Nanobody variants against a Paracoccaceae metal-binding protein

An arginine, with a histidine beside it in a helix, marks the center of the site on this target, a metal-binding protein from Paracoccaceae. All structures and binding effects here are computed, not measured.

Target sequence: MDEKVQDMTRVIICDTCAAAGEAPQGEAFAQALRQRVGEDVSVETTSCMNQCDTPISLALREEGKDIYLFHSVDPAQDLDDTLALIELYRGLQGGTIEDARPAGRLRHCLTARVPC

Starting nanobody: EVQLVESGGGLVQAGGSLRLFCAASGFTFSDSYMAWLRQAPGKRREWVADINDDGRPNYADSVKDRFTISRDNAKNTVSLQMNSLKPEDTAIYFCARENPHILTDPDDIDESYDYWGQGTQVTVSS

Computed backbone of the complex, before any changes:
């Protein structure tokens, strides 16, 4: 089989954590992102990323790029900044985000960066 | 030479107000992202508010609706209006120039700011 695995930006969202008394919003947020991103971006959900005290958790990963984990992503206010962050990450030539200005409030929400 | 000089700190009763000022020089202020941070005794320095070059503000949850950051590009100043002050707001307040190219957690502030003022003390008595 000569087909190569296609590199794809993966957006991974926790769908189980929520503020007290609230329903989890991760799947609805993932669906909103899917309507806005291109075919080369995969938006996935997962049940836990060990940040349940600071919902919602969001991770970005792609082969050849650093892995970024975020906390406190708020579907009510951060949709546009999240889309900008995804586009910033997708457009990287590899490695590290070097200009985070498009990410707006999310500049302050980084939990971890794992070098590739 | 970049300089940031804070003023306006002091002693105030709980429920009162103060306005802090930061005078900036040595760089193109209108292109900068500016921030206020604070450090309470025995605690790490924490982010309070920032304002981008277009004047769009962001606030920490602990100060939202009580504090207002603003900038005056004609005077090269950034200001922090602090209303409804609480004893928990007691801290040294710092003006800083943001390096907006870096993603960070607000609690890891050493990498997000490349220049700092000397700080101004705010003390809120009960």
């Amino acid at each position: 089989m000569d087909e190569k695995v296609q590199d794809m930006t993966r957006v991974i969202i926790c769908d189980t954590c929520a503020a007290a008394g609230e329903a989890p919003q991760g799947e609805a947020f993932a669906q909103a992102l899917r309507q806005r991103v291109g075919e080369d971006v995969s938006v996935e959900t997962t049940s836990c990323m060990n940040q349940c005290d600071t919902p919602i958790s969001l991770a970005l990963r792609e082969e050849g790029k650093d892995i970024y984990l975020f906390h406190s992503v708020d579907p009510a206010q951060d949709l546009d900044d999240t889309l900008a962050l995804i586009e910033l990450y997708r457009g990287l030539q590899g490695g590290t985000i070097e200009d985070a200005r498009p990410a707006g409030r999310l500049r302050h929400c980084l939990t971890a960066r794992v070098p590739c | 030479e970049v300089q940031l000089v804070e003023s306006g700190g002091g002693l105030v009763q709980a429920g009162g107000s103060l306005r802090l000022f930061c005078a900036a020089s040595g760089f193109t202020f209108s292109d900068s992202y500016m921030a206020w941070l604070r450090q309470a005794p025995g605690k790490r320095r924490e982010w309070v508010a920032d304002i981008n070059d277009d004047g769009r503000p962001n606030y920490a949850d602990s100060v939202k609706d009580r504090f207002t950051i603003s900038r005056d590009n004609a005077k090269n100043t950034v200001s922090l209006q602090m209303n409804s002050l609480k004893p928990e707001d007691t801290a040294i307040y710092f003006c800083a120039r943001e390096n907006p190219h870096i993603l960070t957690d607000p609690d890891d502030i050493d990498e997000s700011y490349d220049y700092w003022g000397q700080g101004t003390q705010v003390t809120v008595s009960s």

Numbering is sequential along each chain, not an antibody scheme. At the start, binder Asp50 and Glu98 form salt bridges with that arginine, target Arg107, while binder Trp47 and Pro106 lie against target His108. Each mutant is built from the best design so far and compared with it, and mutations carry forward only where stated.

1. Arg56Tyr/Leu103Ala changes a CDR2 arginine grazing target Asp81 and a CDR3 leucine in a pocket of target Tyr68, Phe70, Ile97, Ala100, Arg107 and Leu110. The pair shifts predicted binding unfavorably. No reliable pose emerges, but alanine probably underfills the pocket.

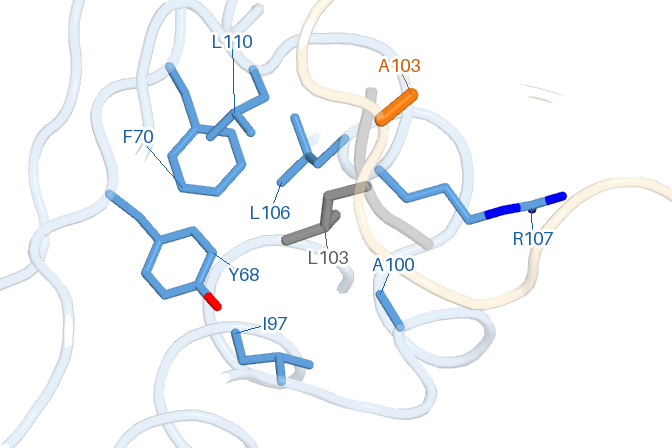
Leu103Ala among target residues including Tyr68, Phe70 and Leu110, with the old side chain gray, the new one orange and the target blue. Dashes in these pictures mark polar contacts in a single prediction; some don't hold up in repeat predictions, and the text doesn't count them.

2. Glu98Leu/Ile102Thr, in CDR3, replaces an acid paired with target Arg107 and an isoleucine brushing target Ala100 and Arg107. As a result, predicted affinity decreases sharply. The pose is uncertain, though losing the salt bridge is a plausible cause.

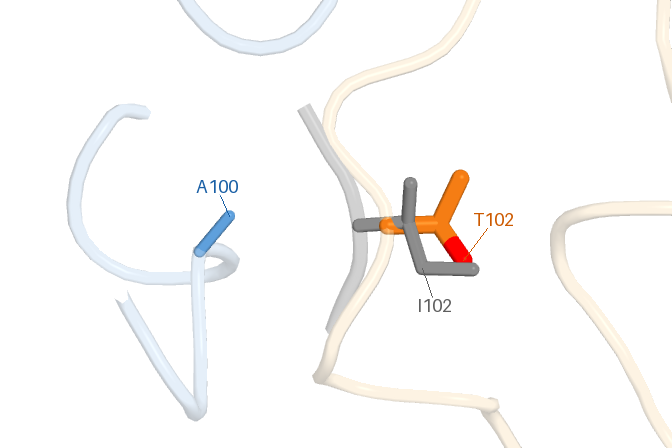
Ile102Thr beside target Ala100.

3. Tyr33Gln/His101Tyr/Thr104Ala alters a CDR1 tyrosine resting on target Arg101 and Arg107, a CDR3 histidine hydrogen-bonded to target Asp99 and Ala100, and a CDR3 threonine bonded backbone to backbone with target Arg107. Modelled affinity is severely compromised. Without a dependable pose, the cause stays open.

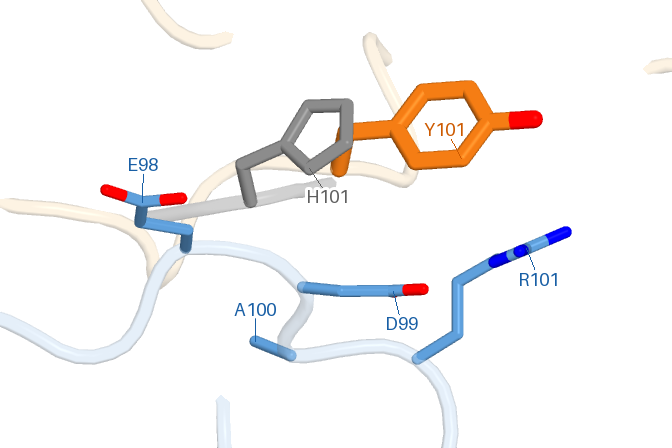
His101Tyr near target Asp99, Ala100 and Arg101.

4. His101Trp/Thr104Ala changes the same partners of target Asp99, Ala100 and Arg107. With both installed, the nanobody is expected to prove an inferior binder. Its placement is unresolved, but larger rings may fit poorly where histidine meets target Asp99.

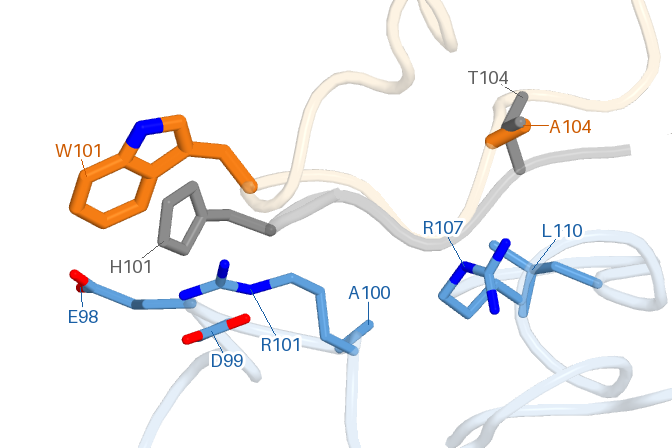
His101Trp/Thr104Ala with target Asp99, Ala100 and Arg107.

5. Glu98Gln/Asp105Asn neutralizes two CDR3 acids, the first paired with target Arg107, the second skimming target His71, His108 and Leu110. Carrying these, the binder is predicted to attach less firmly. No pose is trustworthy, but an amide presumably cannot replace the charge facing the arginine.

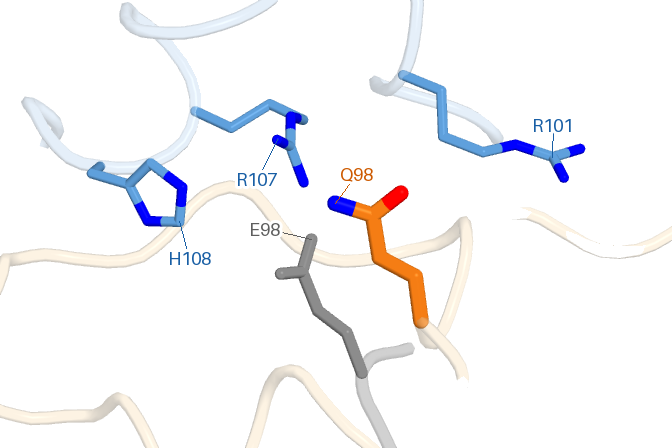
Glu98Gln near target Arg101, Arg107 and His108.

6. Arg56Lys/Leu103Met makes conservative changes near target Asp81 and in the pocket around target Phe70. Computed binding shifts unfavorably. The new contacts cannot be assigned, though flexible methionine may fill the pocket less snugly than leucine.

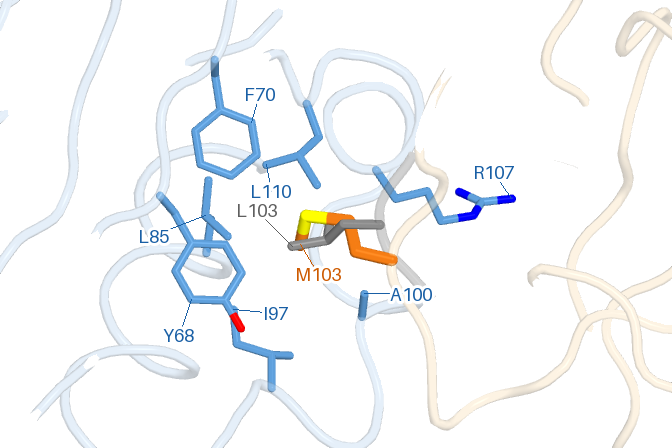
Leu103Met among target Tyr68, Phe70, Ile97 and Leu110.

7. Tyr33Leu/Thr104Asp/Glu111Lys replaces the ring on target Arg101 and Arg107, the threonine on the latter's backbone, and a CDR3 glutamate without lasting contact. Predicted affinity increases, and all three carry forward. Binder Leu33 only grazes target Arg107, and binder Lys111 stays free. Binder Asp104 keeps the backbone bond, packs against target Arg107 and His108, and hydrogen-bonds to the histidine, making it the likeliest contributor, although it is not tested alone. Elsewhere, binder Lys64 pairs with target Asp74.

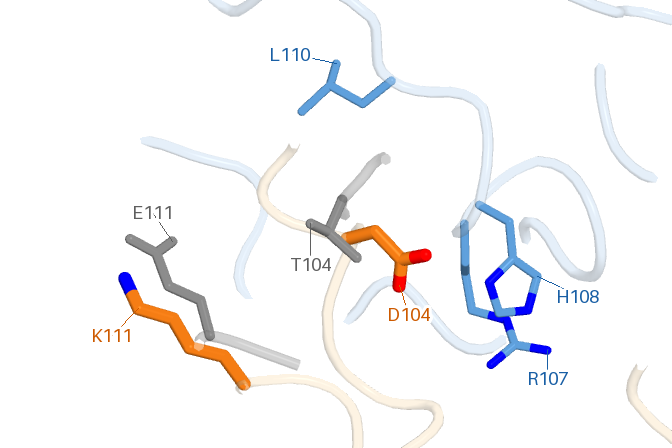
Thr104Asp/Glu111Lys with target Arg107, His108 and Leu110.

8. Asp54Glu/Asn58Phe, in CDR2, changes an aspartate with no steady partner and an asparagine lying on target Arg105. The pair gives an improved predicted affinity and is kept. Binder Glu54 remains unengaged, while binder Phe58 covers target Gly104 and Arg105. The broader packing may outweigh the hydrogen bonds lost elsewhere to target Asp99 and His108.

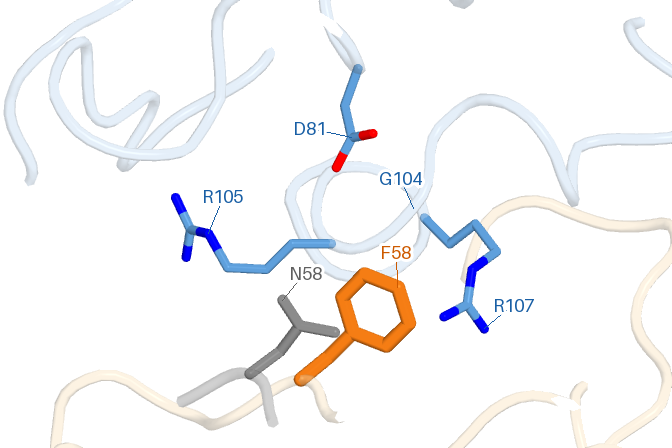
Asn58Phe beside target Gly104 and Arg105.

9. Leu33Asp/Phe58Gln/Glu98His alters the leucine grazing target Arg107, the ring over target Gly104 and Arg105, and the CDR3 acid bridging to target Arg107. The mutant is predicted to prove a far inferior binder. Binder Asp33 now forms a salt bridge with that arginine, but binder His98 merely leans on it and binder Gln58 makes little contact. The new bridge apparently cannot repay those losses.

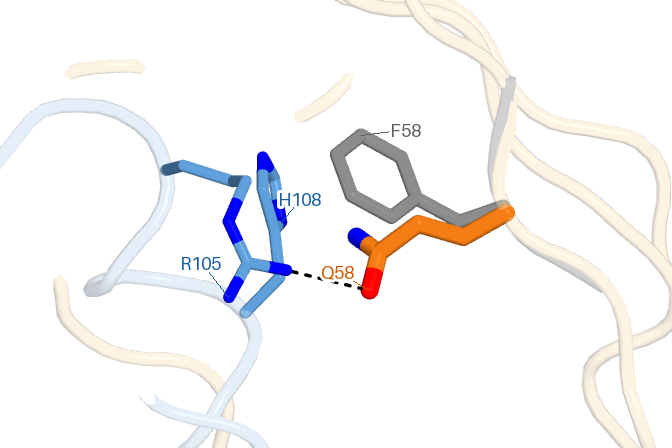
Phe58Gln near target Arg105 and His108, with the old binder laid onto the new pose.

10. Leu33Tyr/Ile102Leu changes residues lightly touching target Arg107 and Ala100, respectively. Carrying both, the binder is expected to attach more firmly, and it becomes the best design so far. Binder Tyr33 again lies against target Arg101 and Arg107, while binder Leu102 stays peripheral and the backbone of binder Tyr59 gains a hydrogen bond to target Arg105. An aromatic ring probably suits the arginines' flat charged groups.

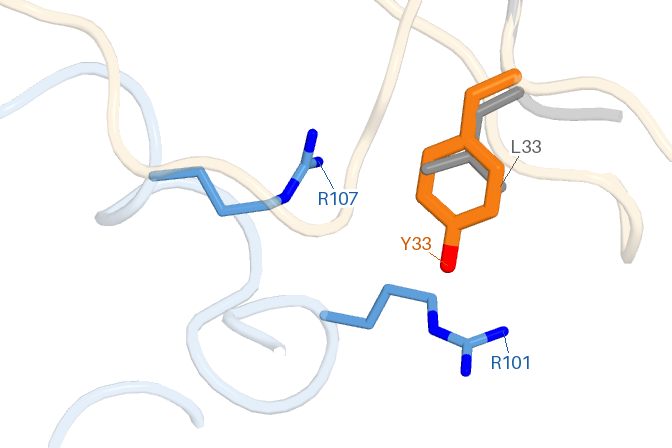
Leu33Tyr beside target Arg101 and Arg107.

11. Tyr33Glu/Asp104Tyr replaces that ring and the aspartate bonded to target Arg107 and His108. Placed in the best design so far, the pair shifts predicted binding very unfavorably. Binder Tyr104 keeps the backbone bond but not the hydrogen bond to the histidine, and binder Glu33 scarcely reaches the arginines. Opposite charge alone seems a poor substitute for packing.

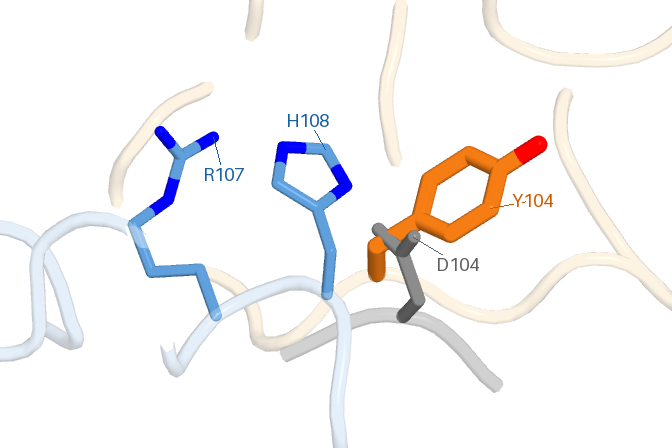
Asp104Tyr beside target Arg107 and His108.

12. Arg56Gly/Leu103Gln removes an arginine that by now forms a salt bridge with target Asp81, along with the pocket leucine. Computed affinity decreases steeply. The binder shifts, its Gly56 has no steady contact, and its Gln103 only brushes target Leu110. The largely hydrophobic pocket probably disfavors a polar amide, and the lost bridge may add to the cost.

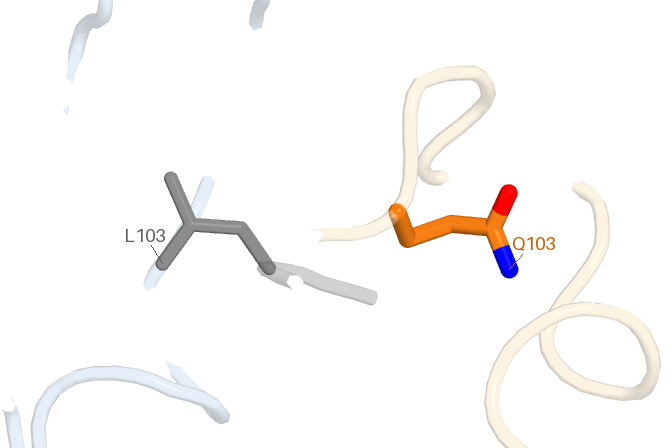
Leu103Gln, with the old binder laid onto the new pose and no target residue close enough to draw.

13. Arg56Tyr/Asp104Thr changes the partners of target Asp81 and of target Arg107 and His108. Predicted affinity is badly compromised. Binder Thr104 retains both hydrogen bonds but no longer packs against the histidine, and binder Tyr56 finds no stable partner. Losing that packing, the salt bridge or both could explain the drop.

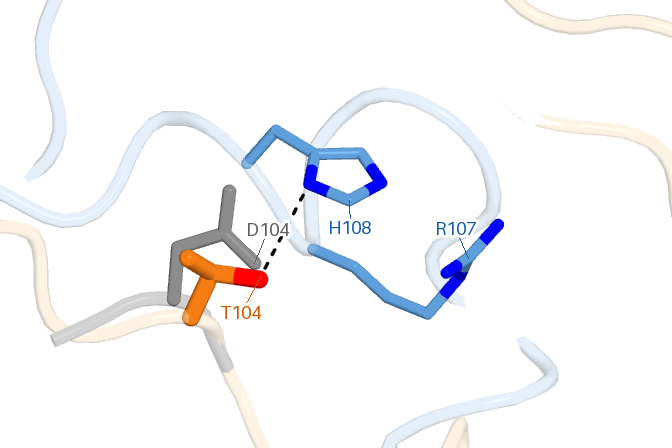
Asp104Thr beside target Arg107 and His108.

14. Tyr59Phe/Leu103Phe alters a CDR2 tyrosine whose backbone bonds to target Arg105, and the pocket leucine. With these installed, the nanobody is modelled as a roughly equivalent binder, and neither is kept. The backbone bond survives, and binder Phe103 additionally reaches target Ile97, Ala103 and Leu106. The pocket seems to accept a larger hydrophobe without rewarding it.

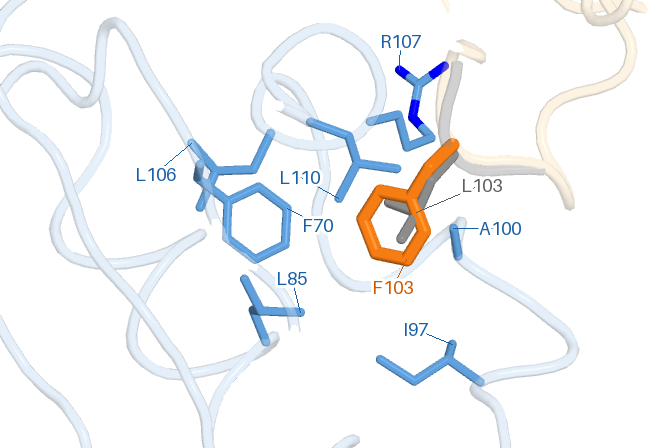
Leu103Phe among target Phe70, Ile97, Leu106 and Leu110.

15. Asp50Asn/Asp104Tyr/Pro106Phe replaces the CDR2 and CDR3 aspartates holding target Arg107 and His108, plus a CDR3 proline now on target Leu110 and Thr111. The binder is predicted to attach much less firmly. Its Tyr104 and Phe106 add backbone hydrogen bonds, but its Asn50 only skims the histidine. The lost salt bridge to target Arg107 may outweigh these additions.

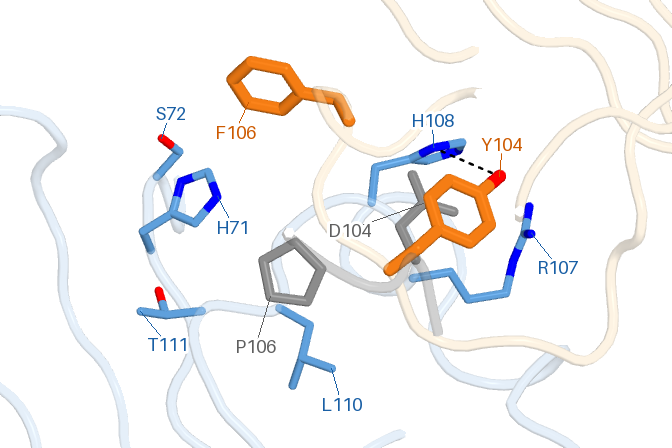
Asp104Tyr/Pro106Phe with target Arg107, His108, Leu110 and Thr111.

16. Phe58Glu/Leu102Asp/Tyr113Phe changes the ring on target Gly104 and Arg105, the leucine grazing target Ala100 and Arg107, and a CDR3 tyrosine grazing target His108. Modelled binding shifts strongly for the worse. Binder Glu58 and Asp102 gain salt bridges to target Arg107 and Arg113, respectively, but the glutamate sits near target Asp81. Repulsion there, with lost packing by binder Tyr33 and Trp47, may be responsible.

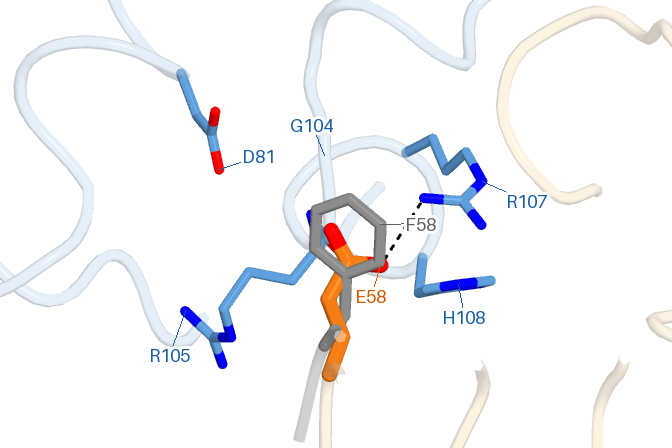
Phe58Glu near target Asp81, Arg105 and Arg107.

17. Asp50Ser/Asp104Thr swaps both aspartates at target Arg107 and His108 for small hydroxyl residues. As a result, predicted affinity decreases. Both replacements hydrogen-bond to the histidine, but their packing against it and one salt bridge are gone, suggesting that hydrogen bonds alone fall short.

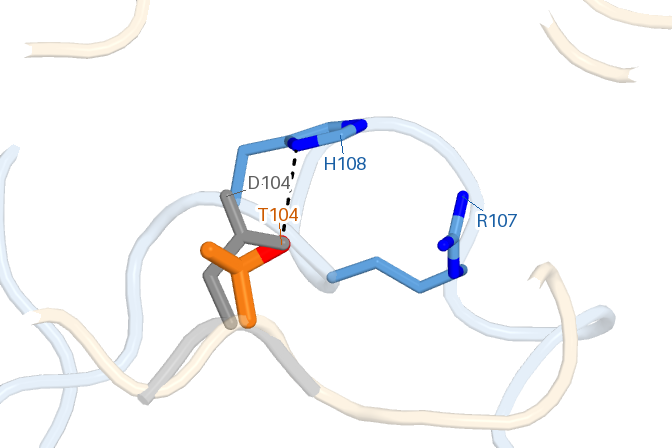
Asp104Thr with target Arg107 and His108.

18. Phe58Ile/Pro100Leu replaces the ring over target Gly104 and Arg105 and a CDR3 proline against target Arg101. Introduced together, they compromise computed affinity. Binder Ile58 keeps both partners, but the pose moves and binder Leu100 meets target Asp99 instead. Proline's rigidity may help hold the loop in place.

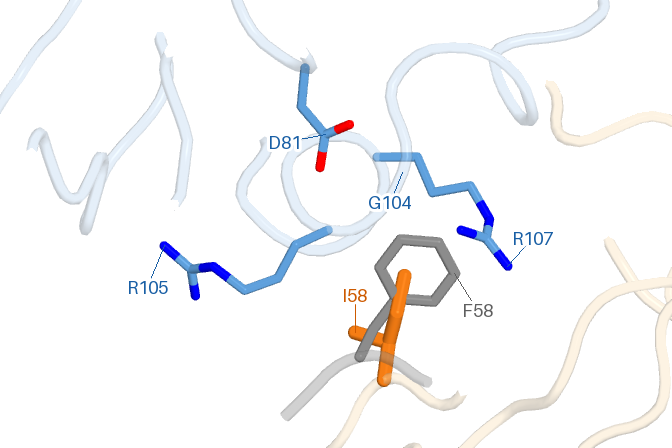
Phe58Ile beside target Gly104 and Arg105.

The best design overall is mutant 10, predicted to bind far better than the start and with a confidently modelled interface. Its net mutations are Asp54Glu/Asn58Phe/Ile102Leu/Thr104Asp/Glu111Lys.

Final sequence: EVQLVESGGGLVQAGGSLRLFCAASGFTFSDSYMAWLRQAPGKRREWVADINDEGRPFYADSVKDRFTISRDNAKNTVSLQMNSLKPEDTAIYFCARENPHLLDDPDDIDKSYDYWGQGTQVTVSS

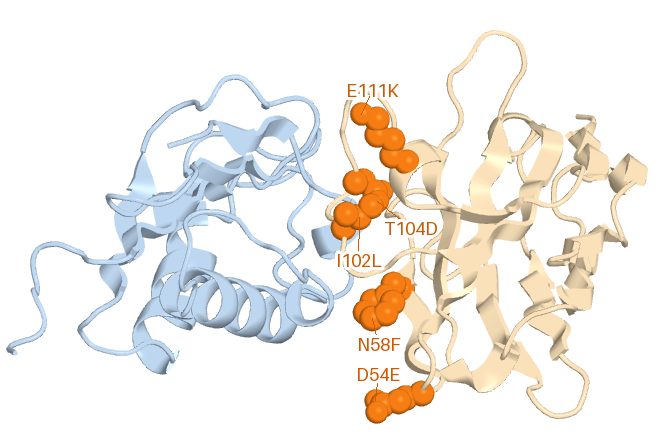
The final complex, target pale blue and binder pale orange, with side chains that differ from the start as orange spheres.

The predictions favor a binder that surrounds target Arg107 and His108 with acids at its positions 50, 98 and 104, supported by its framework Trp47. They favor aromatic rings against the target's arginines, with tyrosine at binder position 33 and phenylalanine at 58, and leucine or phenylalanine at 103 for the hydrophobic pocket. Binder Arg56 opposite target Asp81 appears worth keeping, as do binder Pro100 and His101. Every mutant combines mutations, so these single-position preferences are inferences.

The predictions disfavor neutralizing the three acids, putting a small, polar or flexible side chain in the pocket, and trading the rings at binder positions 33 and 58 for more negative charge, even against such an arginine-rich surface.